Engineer: The target is an IrrE N-terminal-like domain-containing protein from Microbacteriaceae, possibly just one domain of it: MGSYEPEAHLDALGVQLVEYPLRASNGLYVDDVRTVLVRPRLKKIHRRSVLAHEAAHAEARHRDVGLLLPKLEHFADLTAARRLIDAELLDDLRKWRHDPAEWCVELAVTPHLLRVYLAAS

The starting nanobody is: QVQLQESGGGLVQPGGSLRLSCAASGSSIRGKAVGWYRQAPGKQREPVAISLTATYALYAEPVKGRFTISRDNAQNKVYLQMNSLKPEDTAVYYCWLPGGRFRDLSWGQGTQVTVSS

How does it sit?

Analyst: Structures and outcomes here are computed predictions, with nothing measured experimentally. Numbering is sequential along each chain, not an antibody scheme.

The binder's Pro47, Ile50 and Leu58 gather around target loop residue Tyr20, while its framework Glu61 pairs with target Arg23. In CDR3, Phe102 rests against the target's helical Glu7, Leu10 and Asp11 and strand residue Leu17, and Arg103 forms a salt bridge with that glutamate.

Engineer: How does the first round go, changing the binder's leucine 58 to glutamate?

Analyst: It ties with the start, which remains the incumbent. This CDR2 residue still touches target Tyr20 and adds a backbone hydrogen bond to it, while binder Glu61 loses its packing against target Arg23.

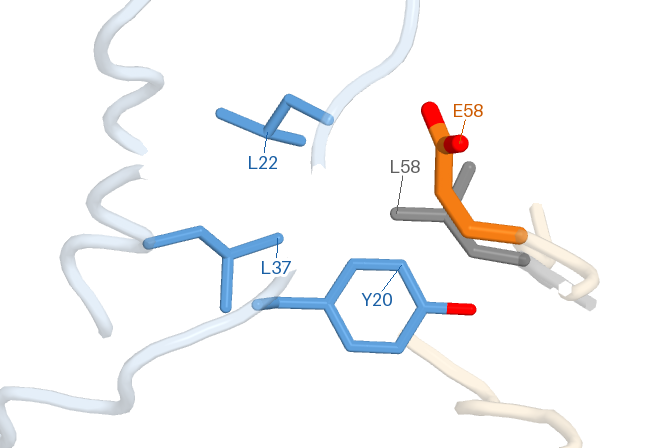
Leucine 58 to glutamate, with the old side chain gray, the new one orange, and target Tyr20, Leu22 and Leu37 blue. Throughout, dashed lines are the polar contacts of just the one model drawn; the discussion ignores those that don't recur across predictions.

Engineer: And leucine 52 to isoleucine, also in CDR2?

Analyst: That is far inferior by the score. Leucine lies against target Val30 and Leu37, but the variant cannot be placed reliably, so no new contacts explain the drop.

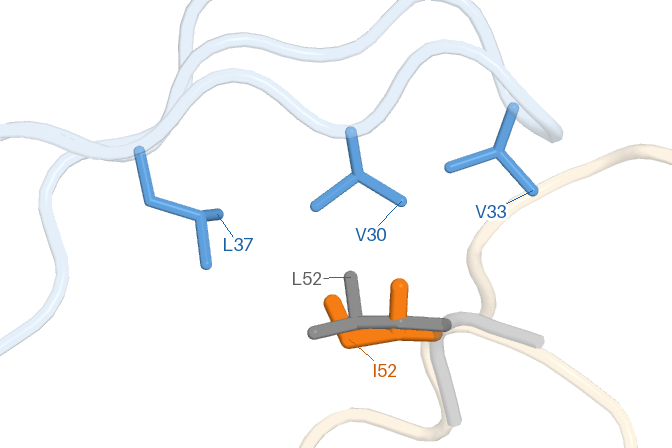
Leucine 52 to isoleucine, with target Val30, Val33 and Leu37.

Engineer: What about leucine 58 to phenylalanine?

Analyst: By the score, it is inferior. The ring reaches beyond target Tyr20 to Leu22, Leu28 and Leu37, but binder Trp96 loses target Val18. Extra bulk here may disturb the fit elsewhere.

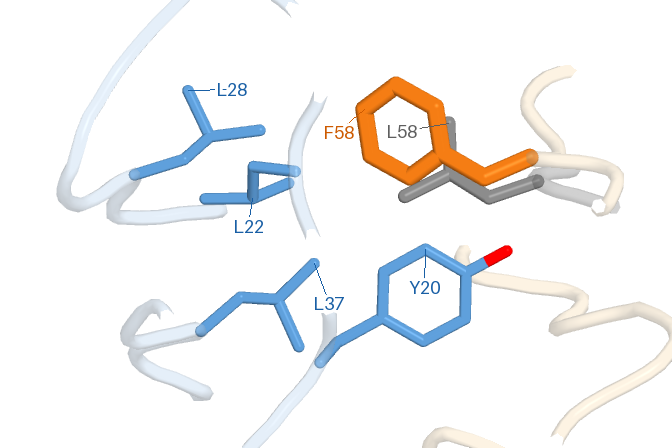
Leucine 58 to phenylalanine, with target Tyr20, Leu22, Leu28 and Leu37.

Engineer: Next door, tyrosine 59 to lysine?

Analyst: The result is about level. Both residues bond to target Tyr20 through their backbone, which probably makes the swap tolerable.

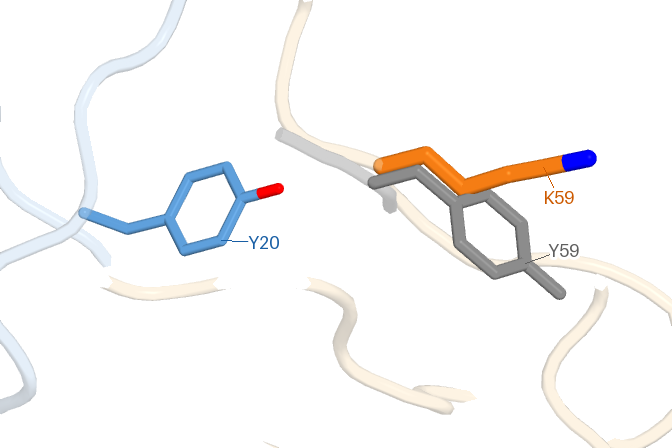
Tyrosine 59 to lysine, with target Tyr20.

Engineer: Suppose leucine 58 to threonine, tyrosine 59 to proline and proline 98 to glycine come together.

Analyst: The combination is far inferior by the score. The original residues meet target Tyr20 and, from CDR3, Gln16; the variant has no dependable pose. Proline removes a backbone hydrogen donor and glycine loosens a loop, but neither effect is isolated.

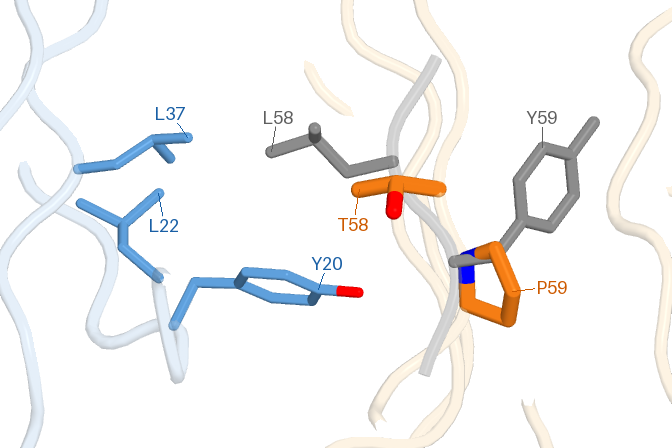
Leucine 58 to threonine and tyrosine 59 to proline, with target Tyr20, Leu22 and Leu37.

Engineer: What does tyrosine 56 to phenylalanine do?

Analyst: It makes little difference. Without its hydroxyl, this CDR2 ring trades target Val65 for Leu28, one hydrophobic partner for another.

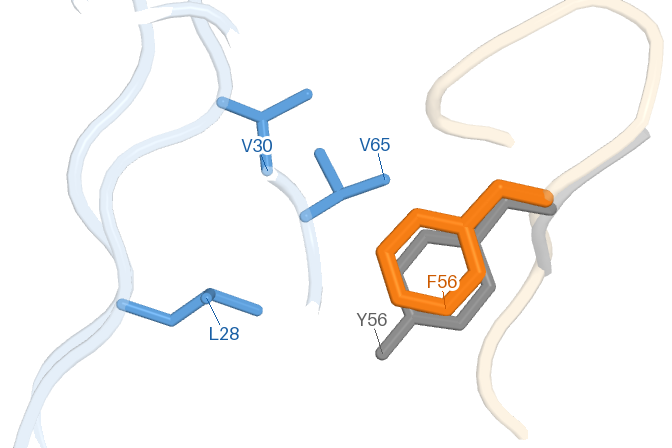
Tyrosine 56 to phenylalanine, with target Leu28, Val30 and Val65.

Engineer: And threonine 53 to histidine?

Analyst: Another tie. Either CDR2 residue sits against target Asp32. Binder Phe102 and Arg103 gain contacts with target Gln16, without evident benefit.

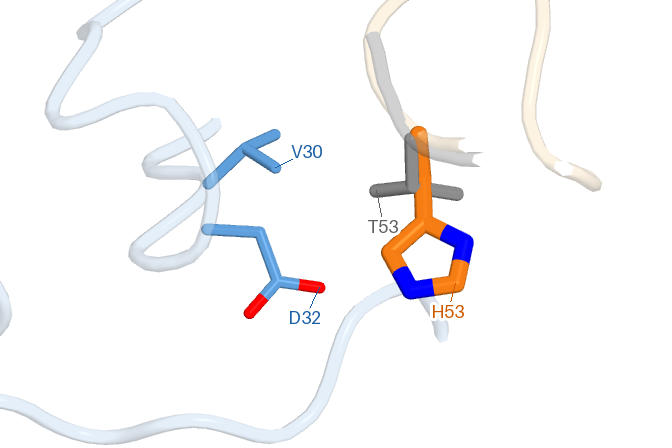
Threonine 53 to histidine, with target Val30 and Asp32.

Engineer: How about leucine 58 to phenylalanine, proline 98 to isoleucine and phenylalanine 102 to glutamate?

Analyst: Together they are inferior by the score, by a wide margin. Packing against target Tyr20, Gln16 and the helix gives way to an uncertain pose. A glutamate near target Glu7 and Asp11 could be repelled, though the change at 58 already hurts alone.

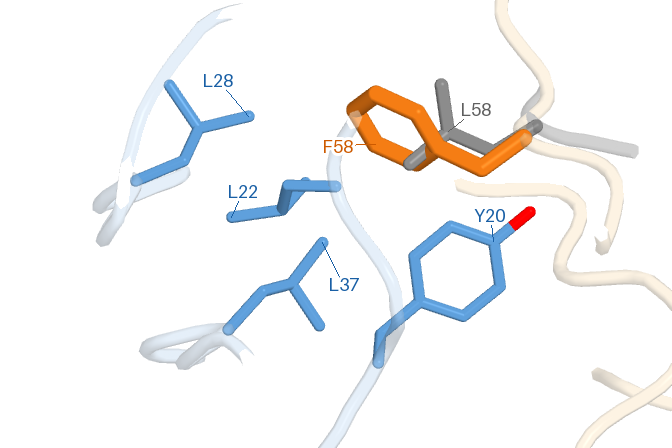
Leucine 58 to phenylalanine, with target Tyr20, Leu22, Leu28 and Leu37.

Engineer: Then leucine 58 to glutamine, arginine 101 to lysine and phenylalanine 102 to proline?

Analyst: This set is also far inferior by the score, with no trustworthy placement. Binder Arg101 only grazes target Gln16, so replacing the Leu58 or Phe102 packing seems the likelier cause.

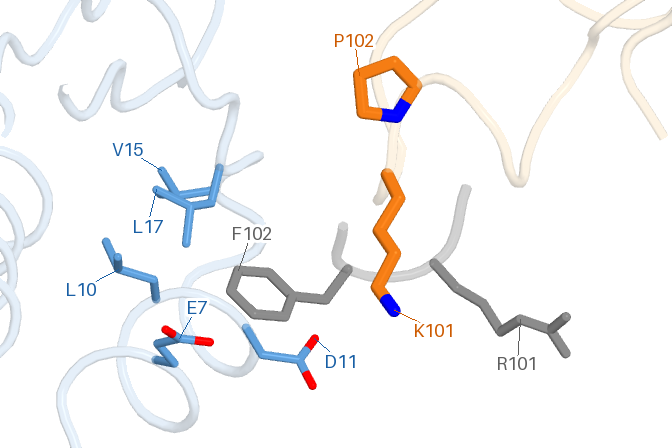
Phenylalanine 102 to proline and arginine 101 to lysine, overlaid on the earlier pose, with target Glu7, Leu10, Asp11 and Leu17.

Engineer: What of glycine 31 to serine, alanine 33 to valine and tyrosine 56 to arginine?

Analyst: This design is superior by the score and becomes the incumbent. In CDR1, Ser31 stays peripheral, while the larger valine keeps target Val33 and adds Thr35. Binder Arg56 replaces packing against target Val65 with a salt bridge to Asp64. Binder Arg101 and Arg103 also gain backbone hydrogen bonds to target Gln16, and Arg103 pairs with target Glu19. No single change can take the credit.

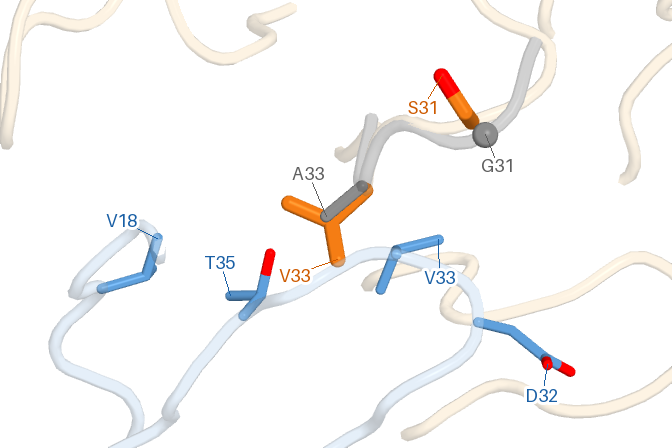
Alanine 33 to valine and glycine 31 to serine, with target Val18, Asp32, Val33 and Thr35.

Engineer: On that incumbent, aspartate 104 to glutamate?

Analyst: It is superior by the score and carries forward. Both CDR3 residues merely brush target Gln16, so the contacts leave the gain unexplained.

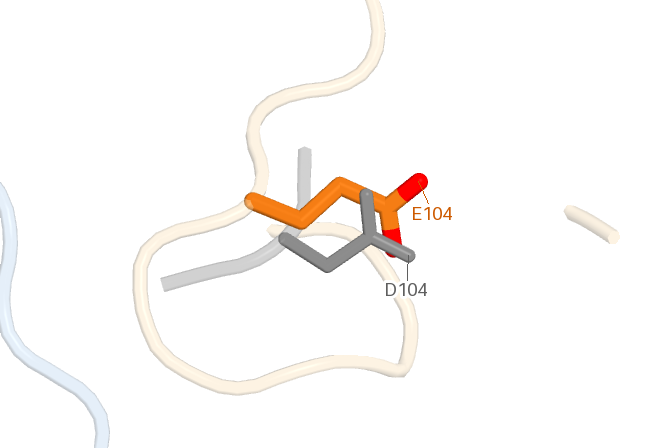
Aspartate 104 to glutamate, with no target residue near enough to draw.

Engineer: Now isoleucine 50 to phenylalanine, arginine 101 to leucine and arginine 103 to lysine?

Analyst: By the score, that is far inferior, and its pose is unresolved. A ring may crowd target Tyr20 and Leu37, where Ile50 fits, and lysine may not span target Glu7 and Glu19 as arginine does. This round cannot separate the causes.

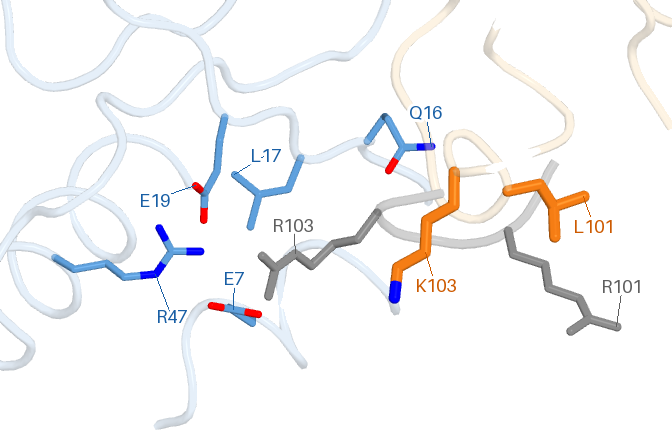
Arginine 103 to lysine and arginine 101 to leucine, overlaid on the earlier pose, with target Glu7, Gln16, Glu19 and Arg47.

Engineer: What about phenylalanine 102 to isoleucine alone?

Analyst: It is inferior by the score. Isoleucine holds none of the ring's contacts with target Glu7, Leu10, Asp11 and Leu17 steadily, and binder Arg101 loses its bond to target Gln16. Hydrophobicity without the ring's reach seems insufficient.

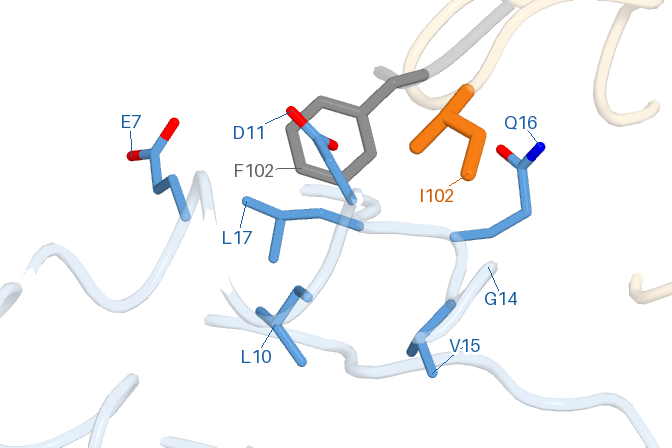
Phenylalanine 102 to isoleucine, with target Glu7, Leu10, Asp11 and Leu17.

Engineer: In the same loop, glycine 99 to histidine?

Analyst: It comes out even. Glycine skims target Gln16, histidine finds no lasting partner, and binder Arg101 loses its Gln16 bond at no apparent cost.

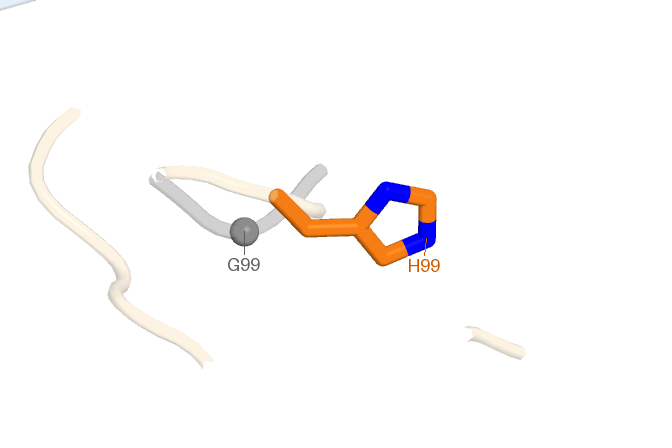
Glycine 99 to histidine, with no target residue in drawing range.

Engineer: And arginine 101 to glycine?

Analyst: That roughly matches the incumbent. The backbone bond to target Gln16 survives, suggesting the side chain is dispensable. Binder Phe102 gains a backbone bond to target Leu17, while binder Arg103 loses its Gln16 bond and the two chains' Val33 residues part.

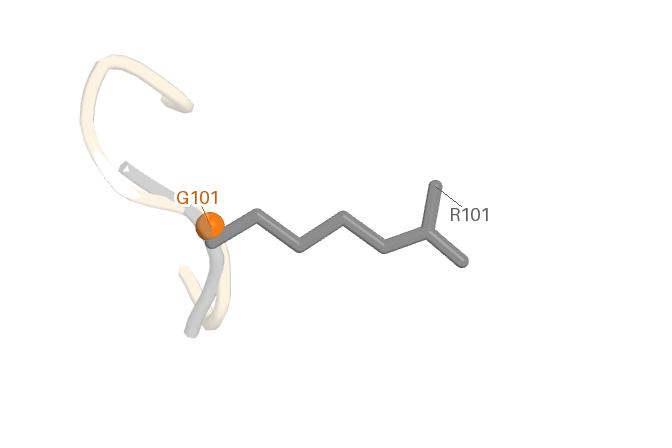
Arginine 101 to glycine, with no target residue close enough to show.

Engineer: How does leucine 58 to glutamate fare on this incumbent?

Analyst: Here it is superior by the score, and is kept. Leucine now has only marginal contact with target Tyr20 and Leu22, whereas glutamate accepts a hydrogen bond from target Arg23's backbone. Binder Phe102 also picks up target Gln16. Since the same change ties on the starting design, the intervening changes may position it for that bond.

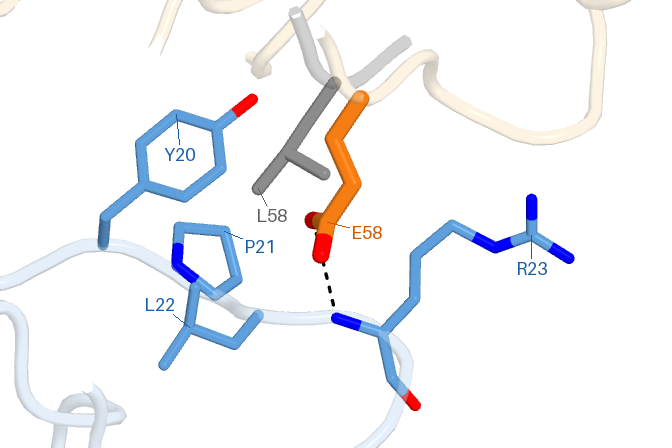
Leucine 58 to glutamate, with target Tyr20, Pro21, Leu22 and Arg23.

Engineer: What about isoleucine 50 to tyrosine, in CDR2?

Analyst: It is far inferior by the score. Tyrosine keeps target Tyr20, adds Leu37 and bonds to Glu19's backbone. Despite further contacts gained elsewhere, binder Tyr37 and Trp96 lose target Tyr20, and binder Leu105 loses target Val18. The larger ring plausibly pries that cluster apart.

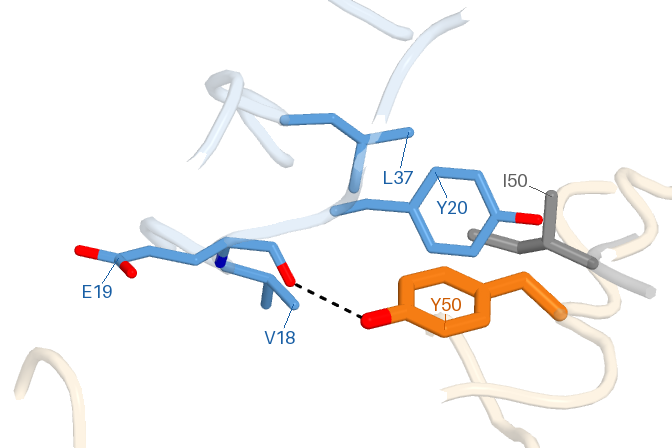
Isoleucine 50 to tyrosine, with target Val18, Glu19, Tyr20 and Leu37.

Engineer: And arginine 30 to serine, in CDR1?

Analyst: The score hardly moves. Either residue scarcely reaches target Val33, consistent with a peripheral position.

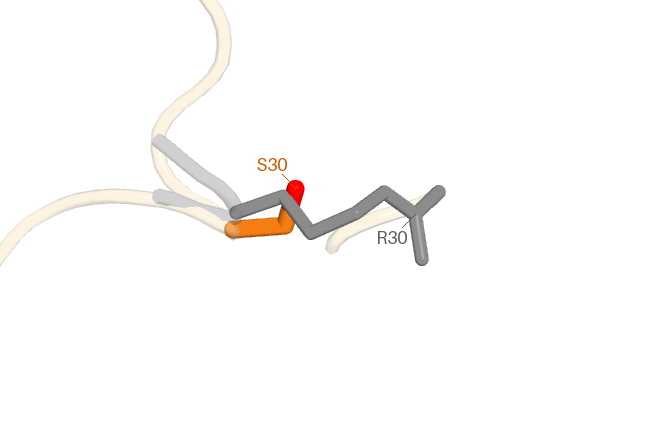
Arginine 30 to serine, with no target residue near enough to draw.

Engineer: What does leucine 52 to isoleucine do now?

Analyst: It draws level, so leucine stays. Isoleucine keeps target Leu37 and adds Val30, and binder Ile50 also reaches Leu37. Given the large drop on the starting design, tolerance evidently depends on the rest of the binder.

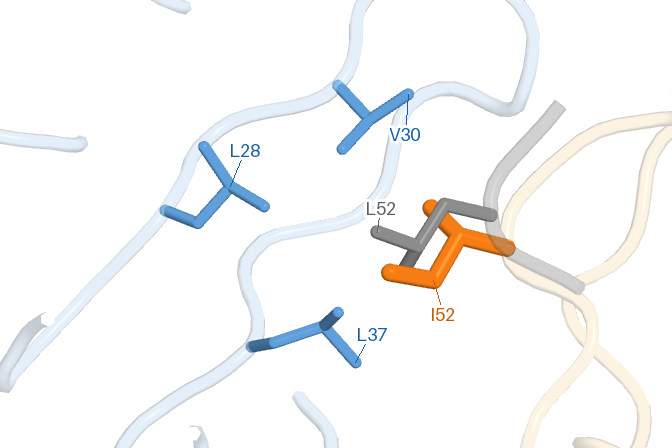
Leucine 52 to isoleucine, with target Leu28, Val30 and Leu37.

Engineer: Which design is best overall?

Analyst: The one carrying glycine 31 to serine, alanine 33 to valine, tyrosine 56 to arginine, leucine 58 to glutamate and aspartate 104 to glutamate. It is far superior to the start by the score, with a confidently predicted interface: QVQLQESGGGLVQPGGSLRLSCAASGSSIRSKVVGWYRQAPGKQREPVAISLTATRAEYAEPVKGRFTISRDNAQNKVYLQMNSLKPEDTAVYYCWLPGGRFRELSWGQGTQVTVSS

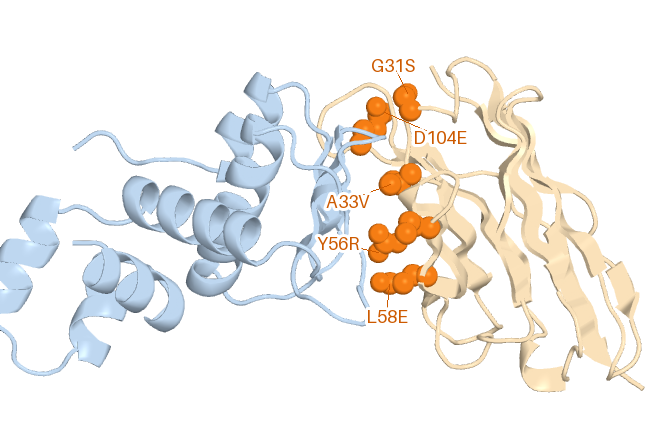
The final complex, target pale blue and binder pale orange, with side chains that differ from the start as orange spheres.

Engineer: So what does this target want from a binder?

Analyst: The predictions favor a snug hydrophobic cluster over target Val18 and Tyr20, built from binder Tyr37, Pro47, Ile50, Trp96 and Leu105, plus an aromatic ring at 102 against the helix. Around these they favor complementary polar groups: binder Arg103 with target Glu7 and Glu19, binder Arg56 with target Asp64, and binder Glu58 and Glu61 with target Arg23. Binder Val33 and Arg56 are supported only as part of a group, and Glu104 helps for unclear reasons.

They disfavor rings at binder positions 50 and 58, and losing the ring at 102. Added contacts appear to be a poor trade when they displace the central packing.